Side-chain replacements in a minibinder against archaeal ribosomal protein eL33

The binder covers a surface of the archaeal large ribosomal subunit protein eL33 that is formed by β-strands and their adjoining loops. Nonpolar and aromatic side chains lie there among lysines, arginines and other polar groups. The binder has 81 residues in three helices. All structures and all effects on binding described here are computed predictions, not measurements.

Target sequence: MKGKVMNYRGGRRTQKTNQMIIAPEKSSSRDDASKLVGKKVEWTTPGGKKINGEVSRVHGGKGYIIARFEKGLPGQSLGTEVEIRD

Starting binder sequence: GIEDIAEEAYEMMNEVDLDDPDFQDLVDEIIDLHIELIELIQEAQNNPEKAEELMPKIEKKFQQFREKYNEYRRRKAAASG

Here is the predicted structure of the unmutated complex.
Amino acid sequence: MKGKVMNYRGGRRTQKTNQMIIAPEKSSSRDDASKLVGKKVEWTTPGGKKINGEVSRVHGGKGYIIARFEKGLPGQSLGTEVEIRD
Amino acid sequence: GIEDIAEEAYEMMNEVDLDDPDFQDLVDEIIDLHIELIELIQEAQNNPEKAEELMPKIEKKFQQFREKYNEYRRRKAAASG
Repeated sequence: MKGKVMNYRGGRRTQKTNQMIIAPEKSSSRDDASKLVGKKVEWTTPGGKKINGEVSRVHGGKGYIIARFEKGLPGQSLGTEVEIRD
Repeated sequence: GIEDIAEEAYEMMNEVDLDDPDFQDLVDEIIDLHIELIELIQEAQNNPEKAEELMPKIEKKFQQFREKYNEYRRRKAAASG
């Protein structure tokens, strides 16, 4: 499953926290999002390197999730994608 | 401009612990305001002809976001002693 990173790009720096707000594809309710808690997430750098993380919690009632990654993601344009998998 | 607002909001979100157990309700409000702000900014970037119309909405949402962020920072500082 793909998800969209909702953090705006910072331009020039790695994000200091390892937490990201994600809008998963086909997740539109709290029930949908709750099924994703604990799943693996993967963000791919422009150079093809992968940064791994995990869904830590649901946010709100519209299907958003919070994911925690092994290290801070680089600043990126809004709308970069992550892969959510078992 | 929009880019200045977006950059400032990004810097502020770097200082928020999204899983903060002590201030979860306040953090959730900040996340909601941030999502709403990002959606408005994305709409303006995708529809440049609407940017002037959207700017007051973006500025208002950013101010709401900034107020909650400042509240979070005050409470975190007070809690840490």

In the starting model, helix 1 lies against target Y8, G10 and Q15, and the loop that follows meets target Q19, R57 and R68. Helix 2 places I31, I35 and I38 on a patch that includes target M6, I21 and Y64. Each variant is made from, and compared with, the parent sequence, meaning the best design up to that point. Replacements are always in the binder, and target residues are labelled as such.

1. E7Y/V16S/D19M sharply decreases predicted affinity. In the parent, E7 in helix 1 and V16 in the loop only graze the target, whereas D19 forms salt bridges with target R57 and R68 and hydrogen bonds with target Q19 and S56. The variant cannot be placed reliably on the target. Loss of the carboxylate is a likely cause, although it is not tested alone.

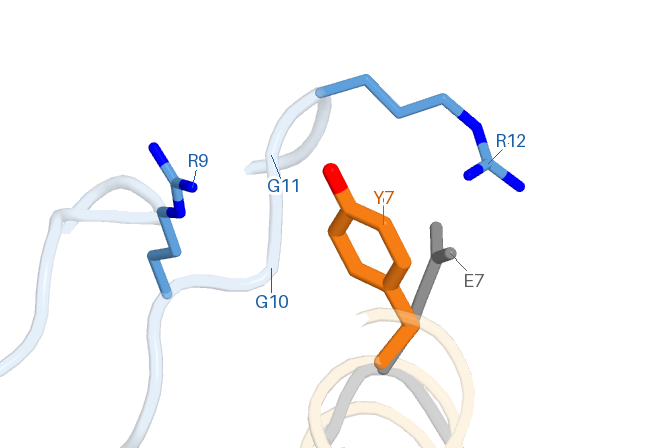
E7Y laid onto the parent's pose near target R9, G10, G11 and R12, with the old side chain gray, the new one orange and target residues blue. Each close-up shows one of several predicted models, with close polar atoms joined by dashes; the text goes by what most predictions agree on, which may be fewer bonds.

2. With E7D/I41Y, the modelled interface deteriorates. E7 lightly touches target Y8, G10 and R12, and I41 in helix 2 brushes target Y8. Neither new side chain holds a steady contact, and binder N14 no longer rests against target Q15. These small peripheral losses do not clearly explain the result.

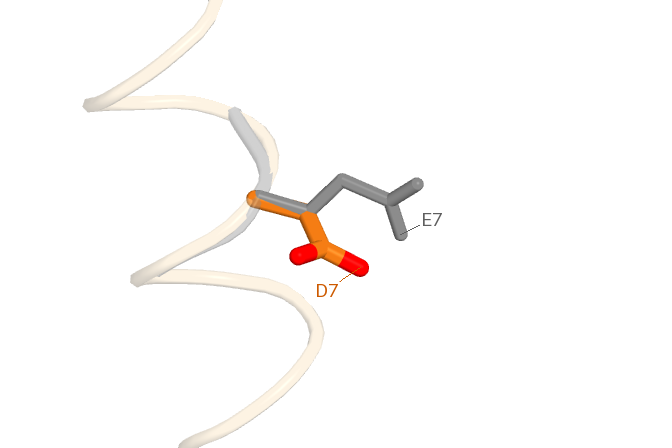
E7D, with the parent laid onto the new pose and no target residue near enough to draw.

3. A6E/I31R is predicted to be very harmful. In the parent, A6 of helix 1 sits against target Y8, and I31 against target I21 and H59. Both replacements put a longer, charged side chain into a nonpolar contact, which may be why no dependable binding arrangement emerges.

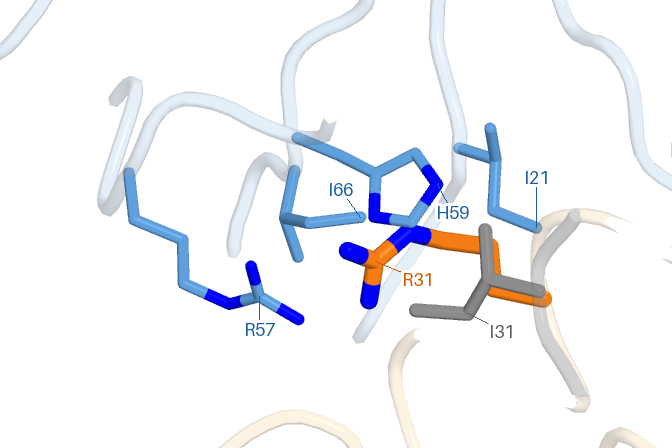
I31R laid onto the parent's pose, with target I21, R57, H59 and I66.

4. Predicted affinity decreases steeply for A6L/E15K/D19H, and the binder's placement becomes uncertain. Leucine adds bulk where A6 meets target Y8, and lysine reverses the charge of E15, which grazes target K16 from helix 1. Histidine cannot reproduce the salt bridges of D19 with target R57 and R68. Removing negative charge beside a basic surface plausibly contributes.

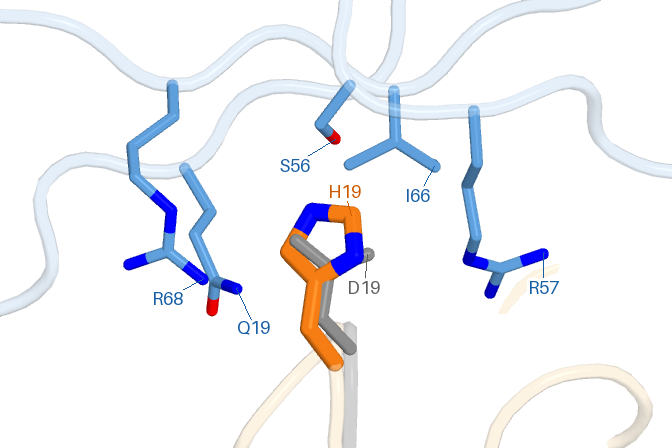
D19H on the parent's pose, among target Q19, S56, R57, I66 and R68.

5. Y10S/I38L is predicted to be harmless but brings no clear gain, so the parent is kept. Y10 in helix 1 lies against target Y8 and G10; serine still touches target Y8 and hydrogen-bonds to the backbone of both. I38 packs against target M6, Y8 and L78, whereas leucine only skims target M6, N7 and Y8. Binder H34 gains contact with target N7, but A6, E39 and Q42 lose interactions with target Y8, Y64 and K4, respectively. The new backbone bonds may offset these losses.

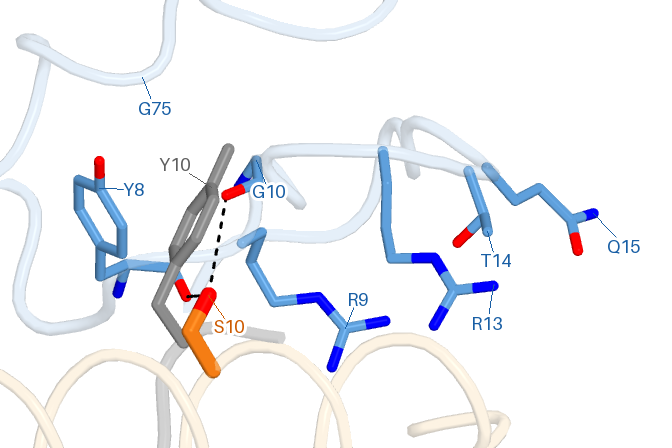
Y10S beside target Y8, R9, G10 and neighbouring residues.

6. The modelled interface deteriorates severely with I31Y/D32S. These neighbours in helix 2 both meet target H59 in the parent, D32 through a hydrogen bond and I31 through packing that extends to target I21. The variant has no well-defined pose. Tyrosine may be too bulky for the site, serine too short to reach the histidine, or both.

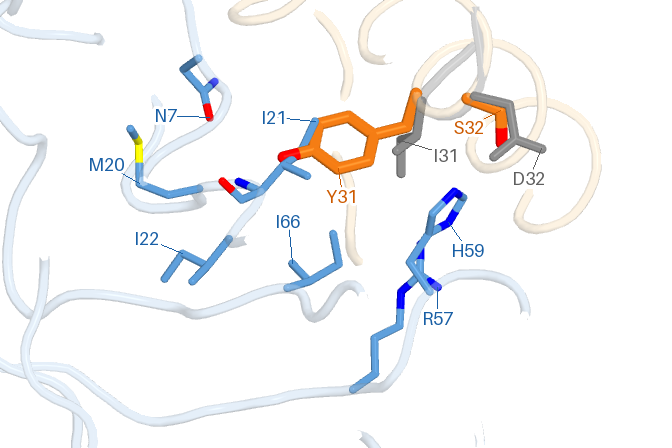
I31Y/D32S laid onto the parent's pose, near target I21, R57, H59 and I66.

7. Y10S/L18P decreases predicted affinity and leaves the binding geometry unresolved. Y10S removes the ring that lies on target Y8 and G10, but it is tolerated in variant 5, so suspicion falls on the loop replacement. L18 packs against target Q19, M20 and I66, and its backbone hydrogen-bonds to target Q19 and R57. Proline lacks an amide hydrogen and restricts the backbone, which could disrupt this arrangement.

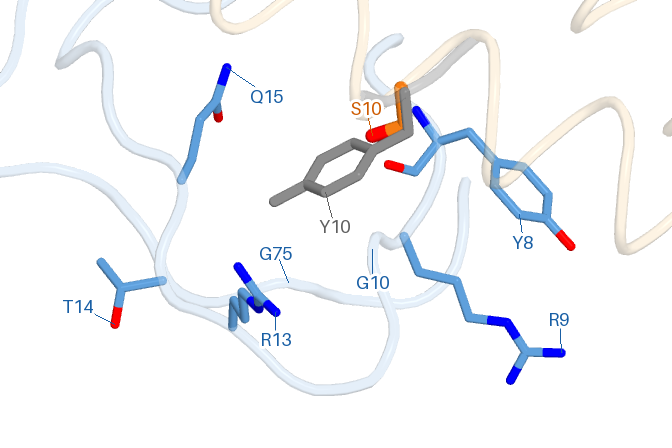
Y10S on the parent's pose, with target residues including Y8, G10 and Q15.

8. A large decrease in predicted affinity follows A6V/D19E/Q42W, for which no reliable complex is obtained. Valine enlarges the side chain facing target Y8. Tryptophan replaces a helix 2 glutamine that hydrogen-bonds to target K4 and touches target L78. Glutamate keeps the charge that D19 offers to target R57 and R68 but carries it farther out. Either crowding or misplaced charge could be responsible.

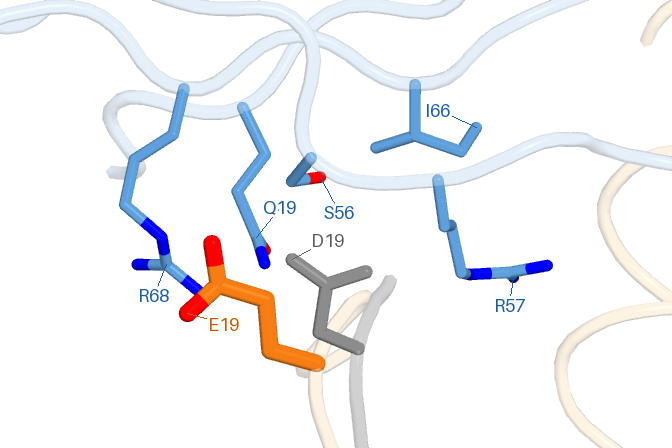
D19E laid onto the parent's pose, facing target Q19, S56, R57 and R68.

9. Y10F/D32A is predicted to be strongly harmful, and the variant finds no convincing position on the target. Phenylalanine retains the ring that contacts target Y8 and G10, while alanine cannot form the hydrogen bond from D32 to target H59. D32A therefore seems the likelier cause, though a role for the lost tyrosine hydroxyl is not excluded.

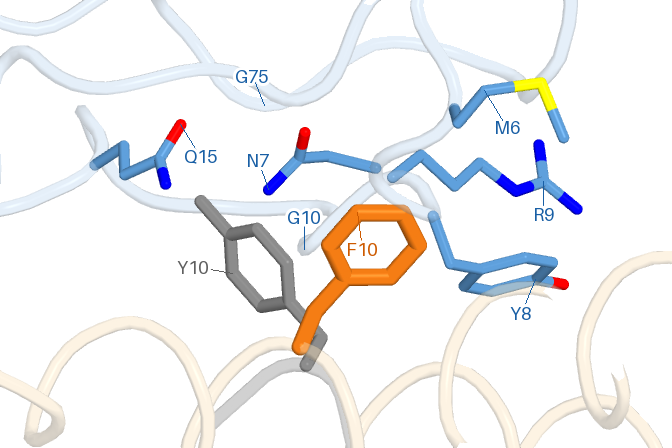
Y10F on the parent's pose, near target N7, Y8, R9 and G10.

10. For N14L/D17Q, predicted affinity decreases greatly. In the parent, N14 of helix 1 rests on target Q15, and D17 in the loop hydrogen-bonds to target Q19. The variant's contacts cannot be assigned with confidence. Short polar side chains may suit this polar stretch better than a leucine or a longer, neutral amide.

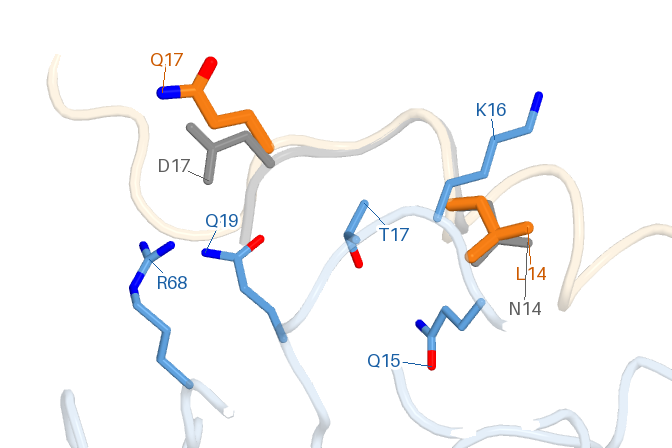
N14L/D17Q laid onto the parent's pose, with target Q15, K16, T17, Q19 and R68.

11. V27Y/D32H makes the modelled interface deteriorate markedly, leaving no trustworthy pose. V27 in helix 2 only just reaches target R57, and D32 hydrogen-bonds to target H59. The larger rings may fit poorly here, and histidine also removes an acidic group from beside a basic part of the target.

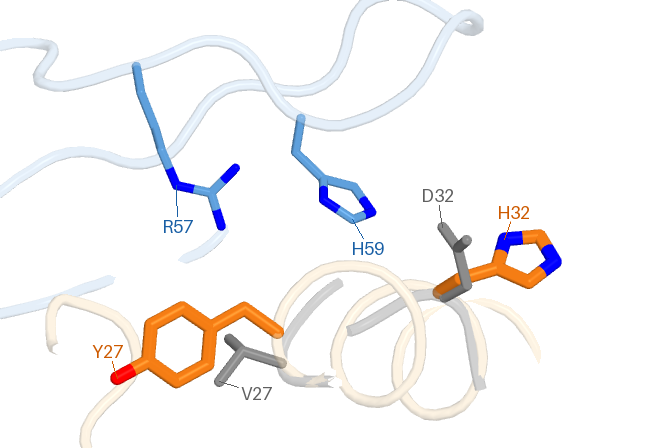
V27Y/D32H on the parent's pose, next to target R57 and H59.

12. With Y10N/Q42L, predicted affinity increases, and this variant becomes the parent sequence. N10 keeps contact with target Y8 and hydrogen-bonds to its backbone. L42 gives up the glutamine's hydrogen bond to target K4 and contact with target L78, packing instead against target K4 and G79. The binder shifts, so that the backbones of M13 and N14 hydrogen-bond to target R9, and N14 also bonds to the backbone of target G10. Meanwhile A6, N14 and D19 lose interactions with target Y8, Q15 and S56, respectively. A smaller polar residue may let helix 1 settle against the target loop, but the two replacements are not separated.

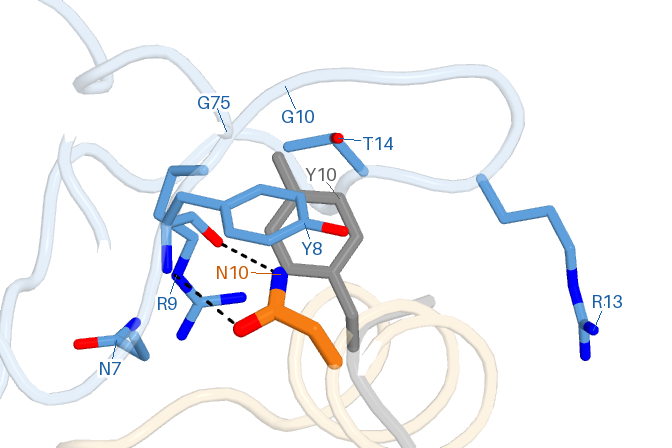
Y10N with target N7, Y8, R9, G10 and nearby residues.

13. M13L/Q63R is predicted to be helpful, and both replacements are carried forward. L13 in helix 1 preserves the backbone hydrogen bond to target R9 and adds packing against target N7, although L18 loses contact with target I66. Position 63 in helix 3 has no steady target contact before or after. The new packing is the more visible explanation, but an indirect effect of R63 remains possible.

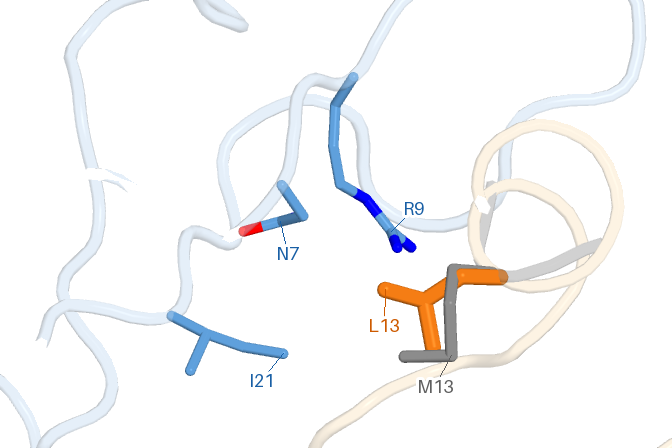
M13L beside target N7, R9 and I21.

14. Predicted affinity decreases sharply with N10S/D17E/D28Q, and the pose is no longer well determined. In the parent, N10 touches target N7 and Y8 and bonds to the latter's backbone, while D17 touches target K16 and bonds to target Q19. D28 in helix 2 forms a salt bridge with target R57 and rests on target H59. Glutamine cannot keep that salt bridge, and the other replacements alter the reach of hydrogen-bonding groups, so all three may contribute.

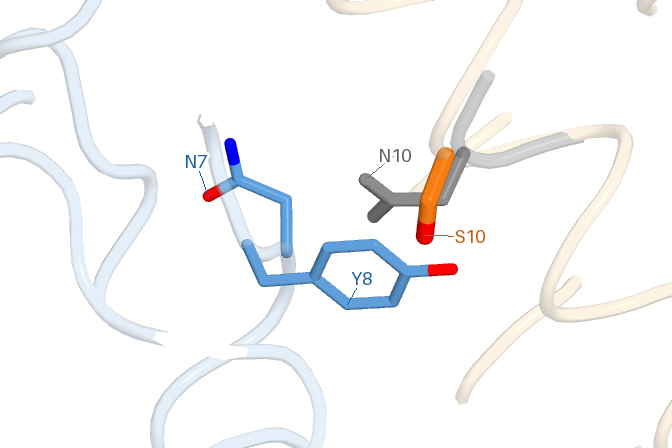
N10S laid onto the parent's pose, with target N7 and Y8.

15. L13R/D32L is predicted to be highly harmful, with no credible placement of the binder. L13 packs against target N7 and bonds through its backbone to target R9, so an arginine here could meet charge repulsion. Leucine at position 32 cannot hydrogen-bond to target H59. Every replacement of D32 so far accompanies a large predicted loss, though always with another change.

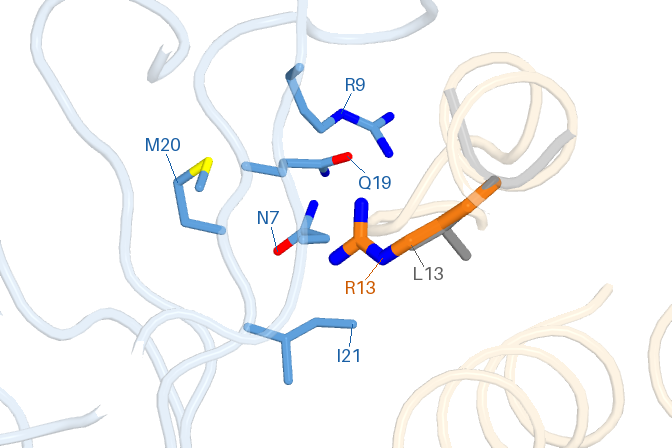
L13R on the parent's pose, among target N7, R9, Q19, M20 and I21.

16. The modelled interface improves with N46E/K61Y/G81Q, which becomes the parent sequence. The positions lie in helix 2, in helix 3 and at the C-terminus, and none contacts the target steadily in either design. Elsewhere, binder E36 gains a salt bridge with target K62. The effect appears indirect, and the contacts do not show which replacement produces it.

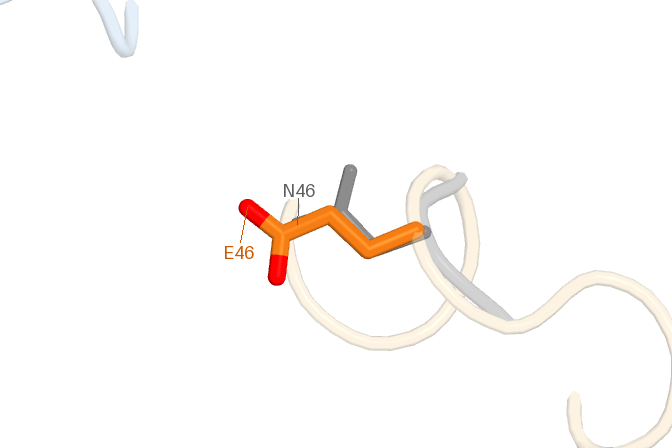
N46E, with no target residue close enough to be shown.

17. L18E/D28L decreases predicted affinity and is not retained. L18 packs against target Q19 and I21 and bonds through its backbone to target Q19 and R57. Glutamate instead forms salt bridges with target R9 and R57 and a hydrogen bond with target H59. L28 touches target G60, replacing the aspartate's salt bridge to target R57 and packing on target H59. The binder shifts: E7 engages target R12, and N10 trades its packing and its bond to the target Y8 backbone for a hydrogen bond to target N7. The new charge pairs apparently do not make up for the interactions they displace.

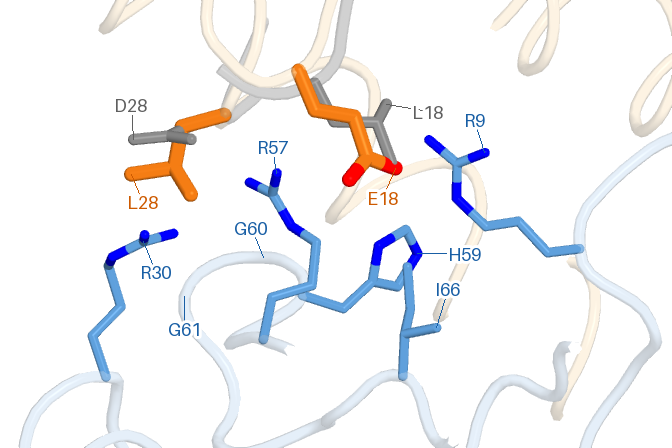
L18E/D28L, with the parent laid onto the new pose near target R9, R57, H59 and G60.

The best design overall is variant 16, which carries Y10N/M13L/Q42L/N46E/K61Y/Q63R/G81Q. Its interface is modelled with confidence, and its predicted affinity is far higher than that of the starting binder.

Final binder sequence: GIEDIAEEANEMLNEVDLDDPDFQDLVDEIIDLHIELIELILEAQENPEKAEELMPKIEKYFRQFREKYNEYRRRKAAASQ

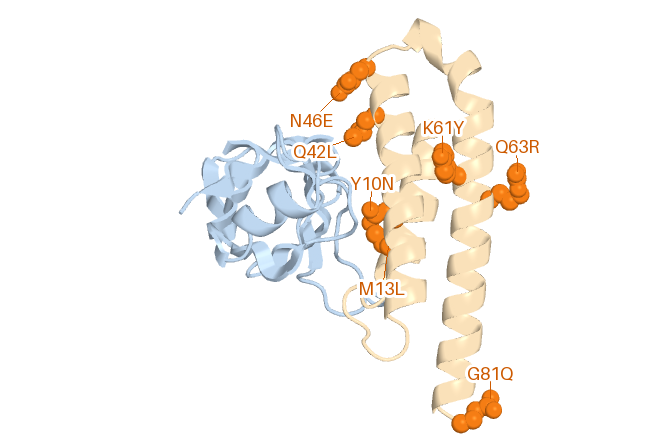
The final complex, with the target pale blue, the binder pale orange and side chains that differ from the start shown as orange spheres.

The predictions favor a binder that surrounds a nonpolar core of contacts with well-placed acidic groups. Aliphatic L18, I31, I35 and I38 together cover target M6, I21, H59 and Y64, and L42 extends the packing to target K4 and G79. D17 and the backbone of L18 bond to target Q19, D19 pairs with target R57 and R68, D28 pairs with target R57, and D32 bonds to target H59. Farther out, E15, E36 and E39 form salt bridges with target R13, K62 and K4, respectively. Along the target loop from N7 to G10, the favored arrangement has small polar side chains at binder positions 10 and 14 to bond with exposed backbone, and leucine at position 13.

The predictions disfavor neutralizing or lengthening the aspartates at positions 17, 19, 28 and 32, placing a charged or aromatic residue at 31, and putting proline or glutamate at 18. Larger residues at 6 and arginine at 13 likewise appear only in variants with much lower predicted affinity. Because every variant combines replacements, these preferences for individual positions remain inferences.